# Designing an antibody Fv against a Muldoonvirus phage protein

The target is a phage protein from Muldoonvirus, possibly just one domain of it: MSSKLNVRKFGIVKLKEMSDNAWLNIAGIDATSSTGIKLKKLEGQLIEDAVVFDEYDDGIYLDTWVDARALGAYCLPFSFFEVVSGEVE

The starting antibody, with heavy (H:) and light (L:) chains each numbered sequentially, is: VH: EVQLVESGAEVKKPGASVKVSCKASGYTSTDVNMHWVRQAPGQRLEWMGWINLDDGMTKYSQKFQDRVTITRDTSASTAYMELSSLRSEDTAIYYCAREPESEDEDDISDNFGEPAYWGQGTLVTVSS VL: QSALTQPASVSGSPGQSITISCTGTSSDIGRGDDVSWFQQHPGKAPKLMLYDVSKRASGVSSRFSGSKSGNTASLTISGLQAEDEADYYCSSLAIRGRIVFGGGTKLTVL

Structure prediction before any mutation:
């Protein structure tokens, strides 16, 4: 049940250039897959209206993620991003 | 026209597993997501997860992630949903649903998860 | 798993317009353009009617329109016809690419 998530919103973030190892071991994404290839094209680009949230499993913190329209149906670790425009809301 | 045909109805006992298949035809690209959605009798639609048919990446509903496994065959024409540790409340119609092909296959933002094409549904009954 | 809030039922007469609401949190609907609407007749699979809030799926009548304000999306059906009698579900692309459905609304055409 995900009825209440603590979310932070940012106007603009930037997807950093990350190694293939980081993509696989931190994001869980094979950088050579069709999904990985498309997401890596966003490296260096500014991403608007980013939503940042924490993920838990049975109360145990797992990671912090970014969701944005530019990412389609996928989320990426917040550690892959540089905040460019400060938190909004 | 994309068409989805699901496997036939299943009757299971509590504690068993079920694996439902969904075979697609009429498509031109496998770089789309296939969703699984269930509906208990008289109840609302409930999303279970999706798989990208091209690379096999999955996302699962938090409710089901410990019991559901979504896979596809190597041709990506058929997707499967397996639900384990069945209970009577798992009695439902299980639908597969496929996204439309994107206009720009290289643009991840076109990967929007609207399940446009639906299978006929598979009734799974769990009773002792 | 959370659910989007829809009225349990709505009704209208042939030729009238009706509106069905779909309300969530900002994490459910607040991305703005990821809302879809499905029509389901008894014994049938759902049919996609609208996506991206207001875009009609292929072959869907212009009598079906959609809008969003804040955390509430709306489906409007004008010129009600008997065949519009069905269950209607909204959905949203929630955080982490997960889909959340509304509880469904039964539309009766009187």
């Amino acid at each position: 049940m995900s009825s209440k998530l603590n979310v932070r919103k940012f106007g603009i973030v930037k997807l950093k250039e990350m190694s293939d190892n980081a993509w696989l071991n931190i994001a869980g994404i094979d950088a050579t897959s069709s999904t990985g290839i498309k997401l890596k094209k966003l490296e260096g680009q500014l991403i608007e209206d980013a939503v940042v949230f924490d993920e838990y499993d049975d109360g145990i913190y797992l990671d912090t993620w970014v969701d944005a329209r530019a990412l389609g149906a996928y989320c990426l670790p917040f550690s892959f991003f540089e905040v460019v425009s400060g938190e909004v809301e | 026209e994309v068409q989805l045909v699901e496997s036939g109805a299943e009757v299971k006992k509590p504690g068993a597993s079920v694996k439902v298949s969904c075979k697609a035809s009429g498509y031109t690209s496998t770089d789309v997501n296939m969703h699984w959605v269930r509906q208990a009798p008289g109840q609302r639609l409930e999303w279970m997860g999706w798989i990208n048919l091209d690379d096999g990446m999955t996302k699962y509903s938090q409710k089901f992630q410990d019991r559901v496994t979504i896979t596809r065959d190597t041709s990506a024409s058929t997707a499967y949903m397996e639900l384990s540790s069945l209970r009577s409340e798992d009695t439902a119609i299980y639908y597969c649903a496929r996204e439309p092909e994107s206009e720009d296959e290289d643009d991840i933002s076109d990967n929007f998860g609207e399940p446009a094409y639906w299978g006929q549904g598979t009734l799974v009954t769990v009773s002792s | 798993q959370s659910a989007l809030t829809q009225p349990a039922s709505v009704s209208g007469s042939p030729g009238q317009s009706i509106t069905i609401s779909c309300t969530g949190t900002s994490s459910d609907i607040g991305r703005g353009d990821d809302v879809s609407w499905f029509q389901q007749h008894p014994g049938k699979a759902p049919k996609l009617m609208l996506y991206d809030v207001s875009k009609r799926a292929s072959g869907v009548s212009s009598r079906f329109s959609g809008s969003k304000s804040g955390n509430t999306a709306s489906l409007t059906i004008s010129g009600l016809q008997a065949e519009d009698e069905a269950d209607y579900y909204c959905s949203s692309l929630a955080i982490r690419g997960r889909i959340v459905f509304g509880g469904g609304t039964k539309l009766t055409v009187l």

Nothing here is measured, and every structure and binding effect is a computed prediction.

## The heavy chain around the target's Thr35

Are H:Met57 to Arg and H:Ile108 to Phe predicted to disrupt association with the target? Yes, severely. H:Met57 in CDR-H2 rests on the target's Thr35 and Tyr74, while H:Ile108 in CDR-H3 nestles among Lys38, Leu39, Leu71 and Tyr74 (unprefixed residues are always the target's). The variant has no reliable pose, but added charge and bulk may both suit this largely nonpolar patch poorly.

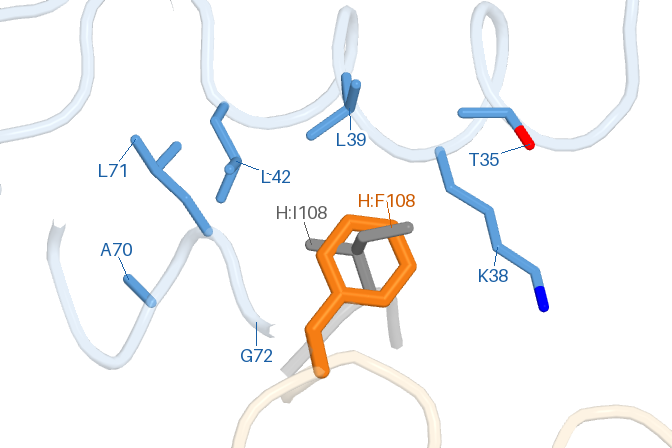
H:Ile108 to Phe near Lys38, Leu39 and Leu71, with the old side chain gray, the new orange and target residues blue. These views use one predicted model apiece and draw its polar contacts as dashes; the text counts only contacts that most of the models share.

Is a variant with H:Asp55 to Tyr, H:Ser109 to Leu and L:Asp33 to Glu predicted to improve on the current lead, still the starting design? No, it is a long step backward. H:Asp55 hydrogen-bonds to Ser34 and Thr35, H:Ser109 touches Ala70, and L:Asp33 grazes Arg69. No dependable pose emerges, though a bulky ring seems unlikely to reproduce the aspartate's bonds.

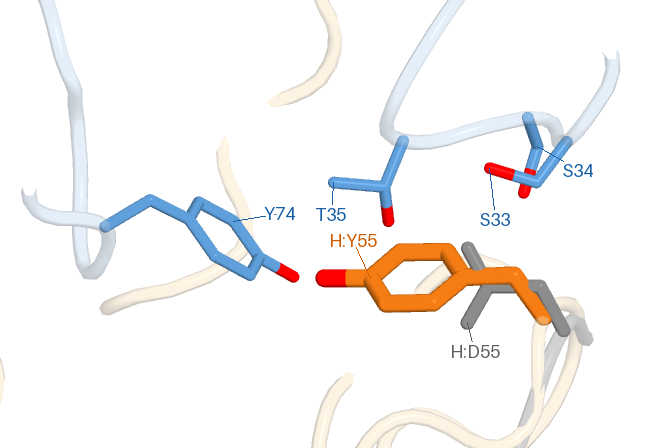
H:Asp55 to Tyr, overlaid on the earlier pose beside Ser33, Ser34 and Thr35.

Should we expect H:Asp55 to Ser with L:Gly97 to Thr to enhance affinity, reduce it or leave it alone? To reduce it. L:Gly97 in CDR-L3 only brushes Ala73, and the variant again cannot be placed with confidence. Since serine is small, the loss may reflect the missing carboxylate, which suits the hydroxyl and backbone donors where a target helix begins.

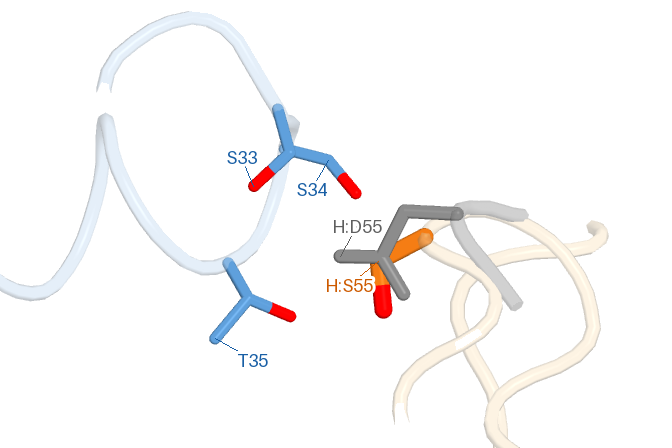
H:Asp55 to Ser, overlaid on the earlier pose near Ser34 and Thr35.

With H:Asn52 to Ser and L:Asp33 to Glu, would the modelled binder hold on more firmly? No, less firmly. H:Asn52 skims Ser34, Thr35 and Tyr74, whereas serine reaches only Thr35. The longer L:Glu33 gains a salt bridge to Arg69, as does L:Asp52, so the contacts do not readily explain the decline.

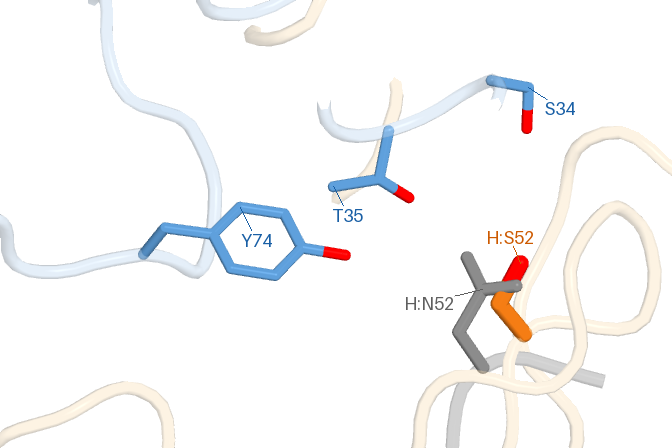
H:Asn52 to Ser beside Ser34, Thr35 and Tyr74.

## The CDR3 loops and their neighbours

How do H:Pro115 to Phe and L:Arg96 to Asn affect predicted binding? Favourably, and this variant becomes the current lead. Neither residue at H:115 makes lasting contact with the target. L:Asn96 stays against Phe53 and Cys75 but gives up arginine's salt bridge to Glu55, which thus appears dispensable. H:Ile108 picks up Thr35 while H:Ser109 leaves Ala70, and the source of the gain is unclear.

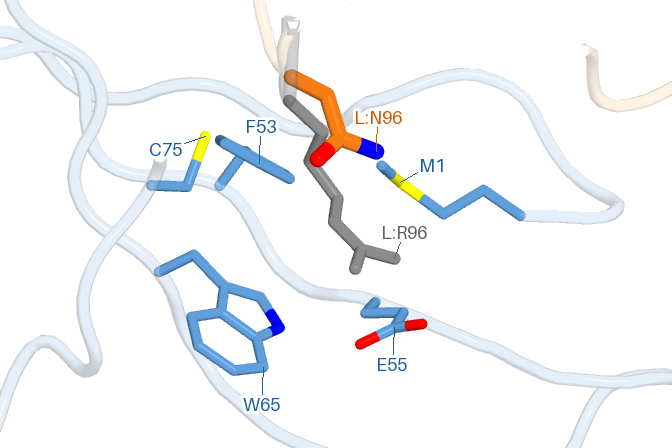
L:Arg96 to Asn near Phe53, Glu55 and Cys75.

Do H:Asp31 to Tyr and H:Ile108 to Arg disrupt the modelled association? Yes, badly. In CDR-H1, H:Asp31 forms a salt bridge with Lys38, which tyrosine trades for contact with Ser34. H:Arg108 abandons isoleucine's broad packing and hardly reaches Lys38. Removing an acid and adding a base beside that lysine probably compounds the loss of nonpolar contact.

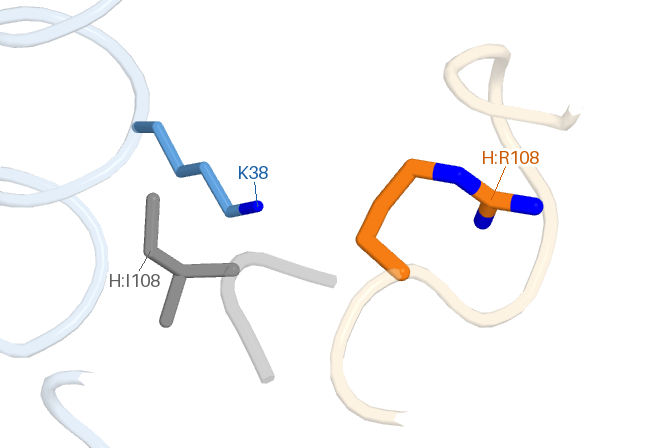
H:Ile108 to Arg near Lys38, with the old binder overlaid on the new pose.

Are L:Asn96 to Phe and L:Gly97 to Leu expected to beat the current lead? No, they are a step backward. L:Phe96 keeps Phe53 and exchanges Cys75 for Glu55, while L:Leu97 lies against Ala73, Tyr74 and Cys75, where glycine made almost no contact. More packing need not help: perhaps this loop needs glycine's flexibility, which would also fit the threonine variant.

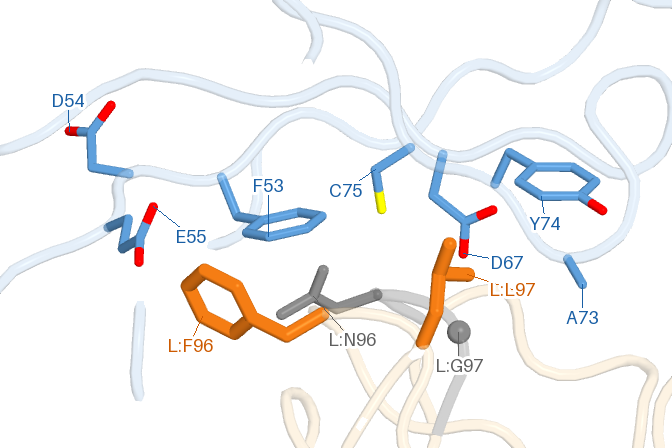
L:Asn96 to Phe and L:Gly97 to Leu near Phe53, Glu55, Ala73, Tyr74 and Cys75.

Where would you place H:Trp50 to Met with H:Glu105 to Asp: raising, lowering or preserving predicted affinity? Raising it, so both mutations join the current lead. H:Trp50 covers Ala73 and Tyr74, the slimmer methionine only Tyr74, and either acid at H:105 just grazes Lys38. H:Ser109 regains Ala70, but two light-chain contacts go, leaving no obvious explanation.

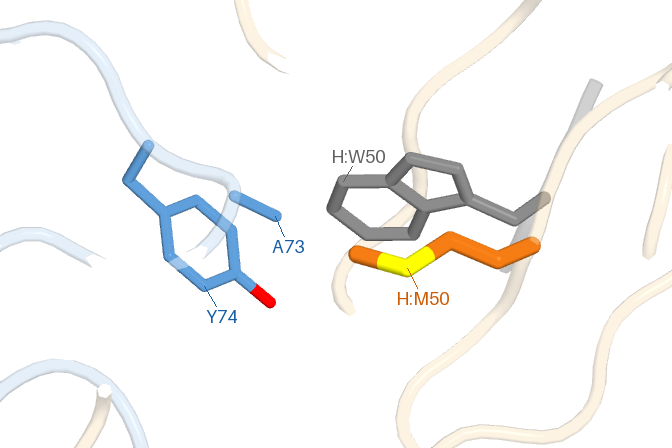
H:Trp50 to Met beside Ala73 and Tyr74.

Given H:Asn33 to Tyr and L:Asn96 to Pro, would the predicted grip tighten? No, it loosens greatly. H:Tyr33 presses on Tyr74, which asparagine scarcely met, and H:Asp54 and H:Asp55 lose hydrogen bonds to Ser34 and Ser33. L:Pro96 retains Phe53 but loses Cys75 and a backbone hydrogen bond to Asp67. Proline's lack of an amide hydrogen could matter, as could crowding by the new ring.

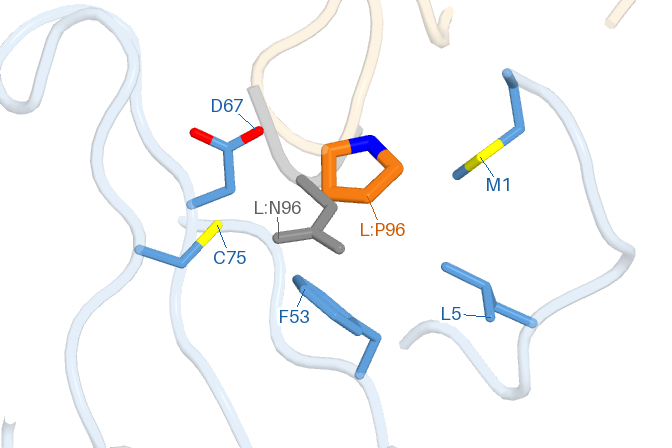
L:Asn96 to Pro near Phe53, Asp67 and Cys75.

What do H:Ser102 to Tyr, L:Asn96 to Arg and L:Arg98 to Gln do to computed binding? They improve it, and all three enter the current lead. Unlike serine, H:Tyr102 reaches Lys38, plausibly laying its ring along the lysine's hydrocarbon stem. The restored L:Arg96 keeps Phe53 and the backbone bond to Asp67, while L:98 stays clear of the target. Salt bridges to Lys41 and Arg69 disappear, suggesting neither is essential.

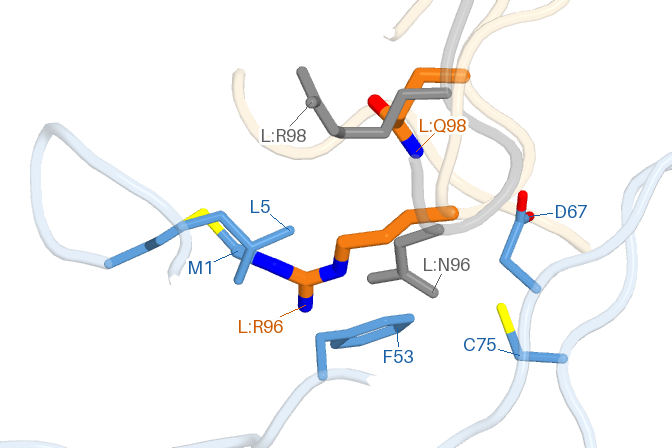
L:Asn96 to Arg and L:Arg98 to Gln, shown with Phe53, Asp67 and Cys75.

## The surface around the target's Lys38 and Tyr74

Is association predicted to suffer from H:Met57 to Glu, H:Tyr102 to Ser and H:Ile108 to Phe? Yes, heavily. The mutations replace methionine's contacts with Ile29, Thr35 and Tyr74, remove the ring on Lys38 and enlarge the side chain facing Leu39 and Leu71. Without a trustworthy pose, we can only infer that this patch prefers uncharged side chains that fit closely.

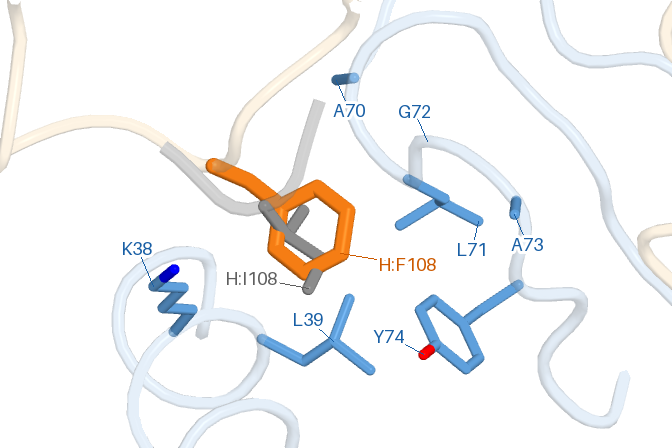
H:Ile108 to Phe among Lys38, Leu39, Leu71 and Tyr74.

Would H:Met50 to Trp, H:Met57 to Gln and H:Asp105 to Glu be a predicted advance on the current lead? No, a setback. H:Trp50 sits more closely on Tyr74 than methionine does, and H:Glu105 loses a faint contact with Lys41. H:Gln57 only skims the surface that methionine covers. A polar amide may suit it poorly, but the two accompanying reversions could also be responsible.

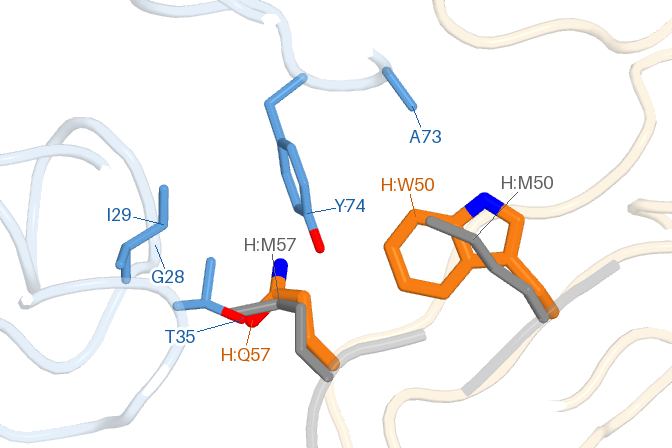
H:Met57 to Gln and H:Met50 to Trp near Ile29, Thr35, Ala73 and Tyr74.

Do H:Asp31 to Trp and L:Ile95 to Leu count as enhancing, reducing or neutral for modelled affinity? Reducing. H:Trp31 hydrogen-bonds to Ser34 and Thr35 and leans on Lys38, while L:Leu95 adds Val51 to its contact with Asp67. However, Lys38 loses both its salt bridge and H:Tyr102, which may outweigh the additions.

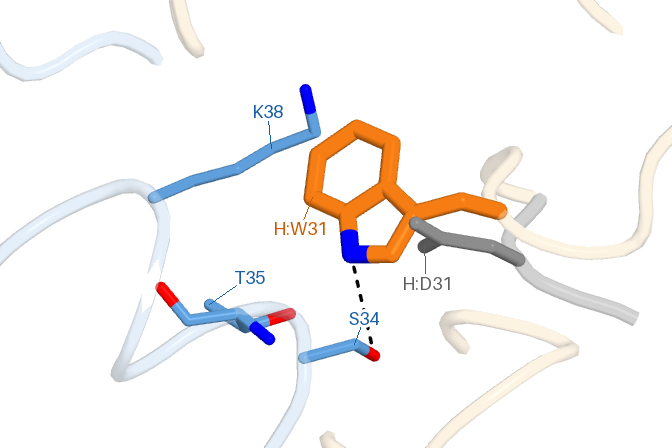
H:Asp31 to Trp beside Ser34, Thr35 and Lys38.

Would a binder carrying H:Tyr102 to Asp, H:Ile108 to Asn and L:Arg31 to Asp be expected to hold more tightly? No, far less tightly. No convincing pose is found. The heavy-chain mutations put polar groups where a ring and a hydrocarbon were packed. L:Arg31 in CDR-L1 pairs with Asp67 and hydrogen-bonds to the backbone of Ala68 and Gly72, so an aspartate there would probably be repelled.

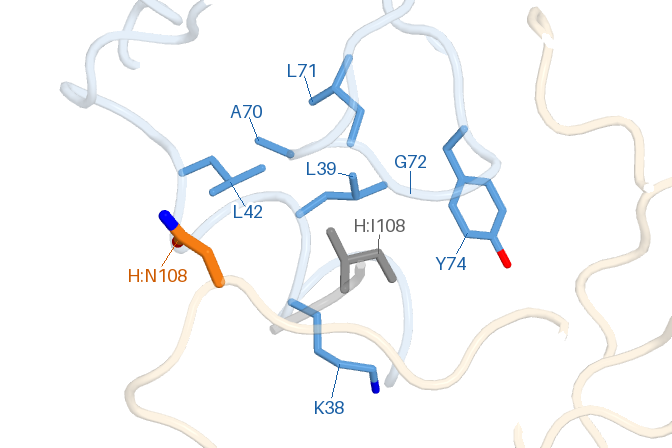
H:Ile108 to Asn, overlaid on the earlier pose among Lys38, Leu39, Leu71 and Tyr74.

How would you describe the predicted effect of H:Asp31 to His with L:Ser26 to Pro? Unfavourable: binding suffers. Histidine gives up the Lys38 salt bridge for a glancing contact with Ser34, and H:Tyr102 again leaves the lysine. L:Pro26 loses only a slight touch on Lys9. As with tyrosine and tryptophan at H:31, the missing negative charge is a plausible cause.

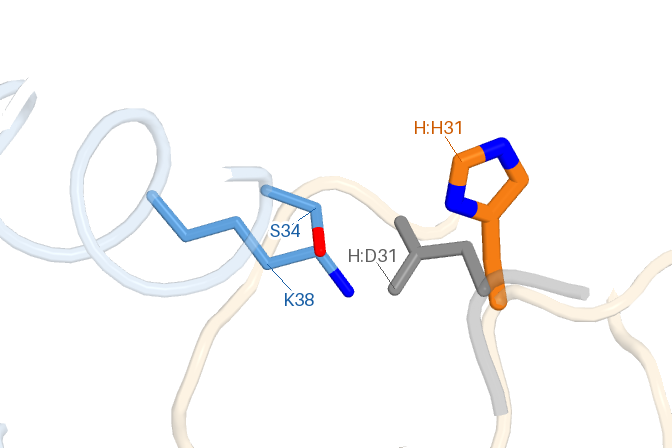
H:Asp31 to His near Ser34 and Lys38.

## What this target asks of a binder

The best design carries H:Met50, H:Tyr102, H:Asp105, H:Phe115 and L:Gln98, and is predicted to bind far better than the start, with a confidently modelled interface: VH: EVQLVESGAEVKKPGASVKVSCKASGYTSTDVNMHWVRQAPGQRLEWMGMINLDDGMTKYSQKFQDRVTITRDTSASTAYMELSSLRSEDTAIYYCAREPEYEDDDDISDNFGEFAYWGQGTLVTVSS VL: QSALTQPASVSGSPGQSITISCTGTSSDIGRGDDVSWFQQHPGKAPKLMLYDVSKRASGVSSRFSGSKSGNTASLTISGLQAEDEADYYCSSLAIRGQIVFGGGTKLTVL

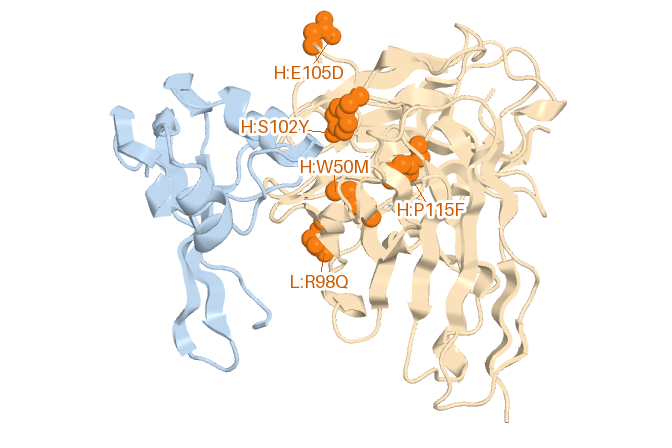
The final complex, with the target pale blue, the binder pale orange and side chains that differ from the start as orange spheres.

The predictions favour a nonpolar centre, with H:Ile108 against Lys38, Leu39, Leu71 and Tyr74, and H:Met57 on Ile29, Thr35 and Tyr74. Around it, they favour aspartates at H:54 and H:55 for hydrogen bonds to Ser33, Ser34 and Thr35, and an acid at H:31 with a ring at H:102 for Lys38. On the light chain, they favour L:Arg31 opposite Asp67, and accept Arg or Asn at L:96, touching Phe53 and bonding through the backbone to Asp67.

They argue against charged or polar replacements at H:57 and H:108, phenylalanine at H:108, rings at H:31, losing H:Asp55, proline at L:96 and enlarging L:Gly97. Because every variant combines mutations, each single-position preference remains an inference. Extra contacts or salt bridges alone do not ensure better predicted binding.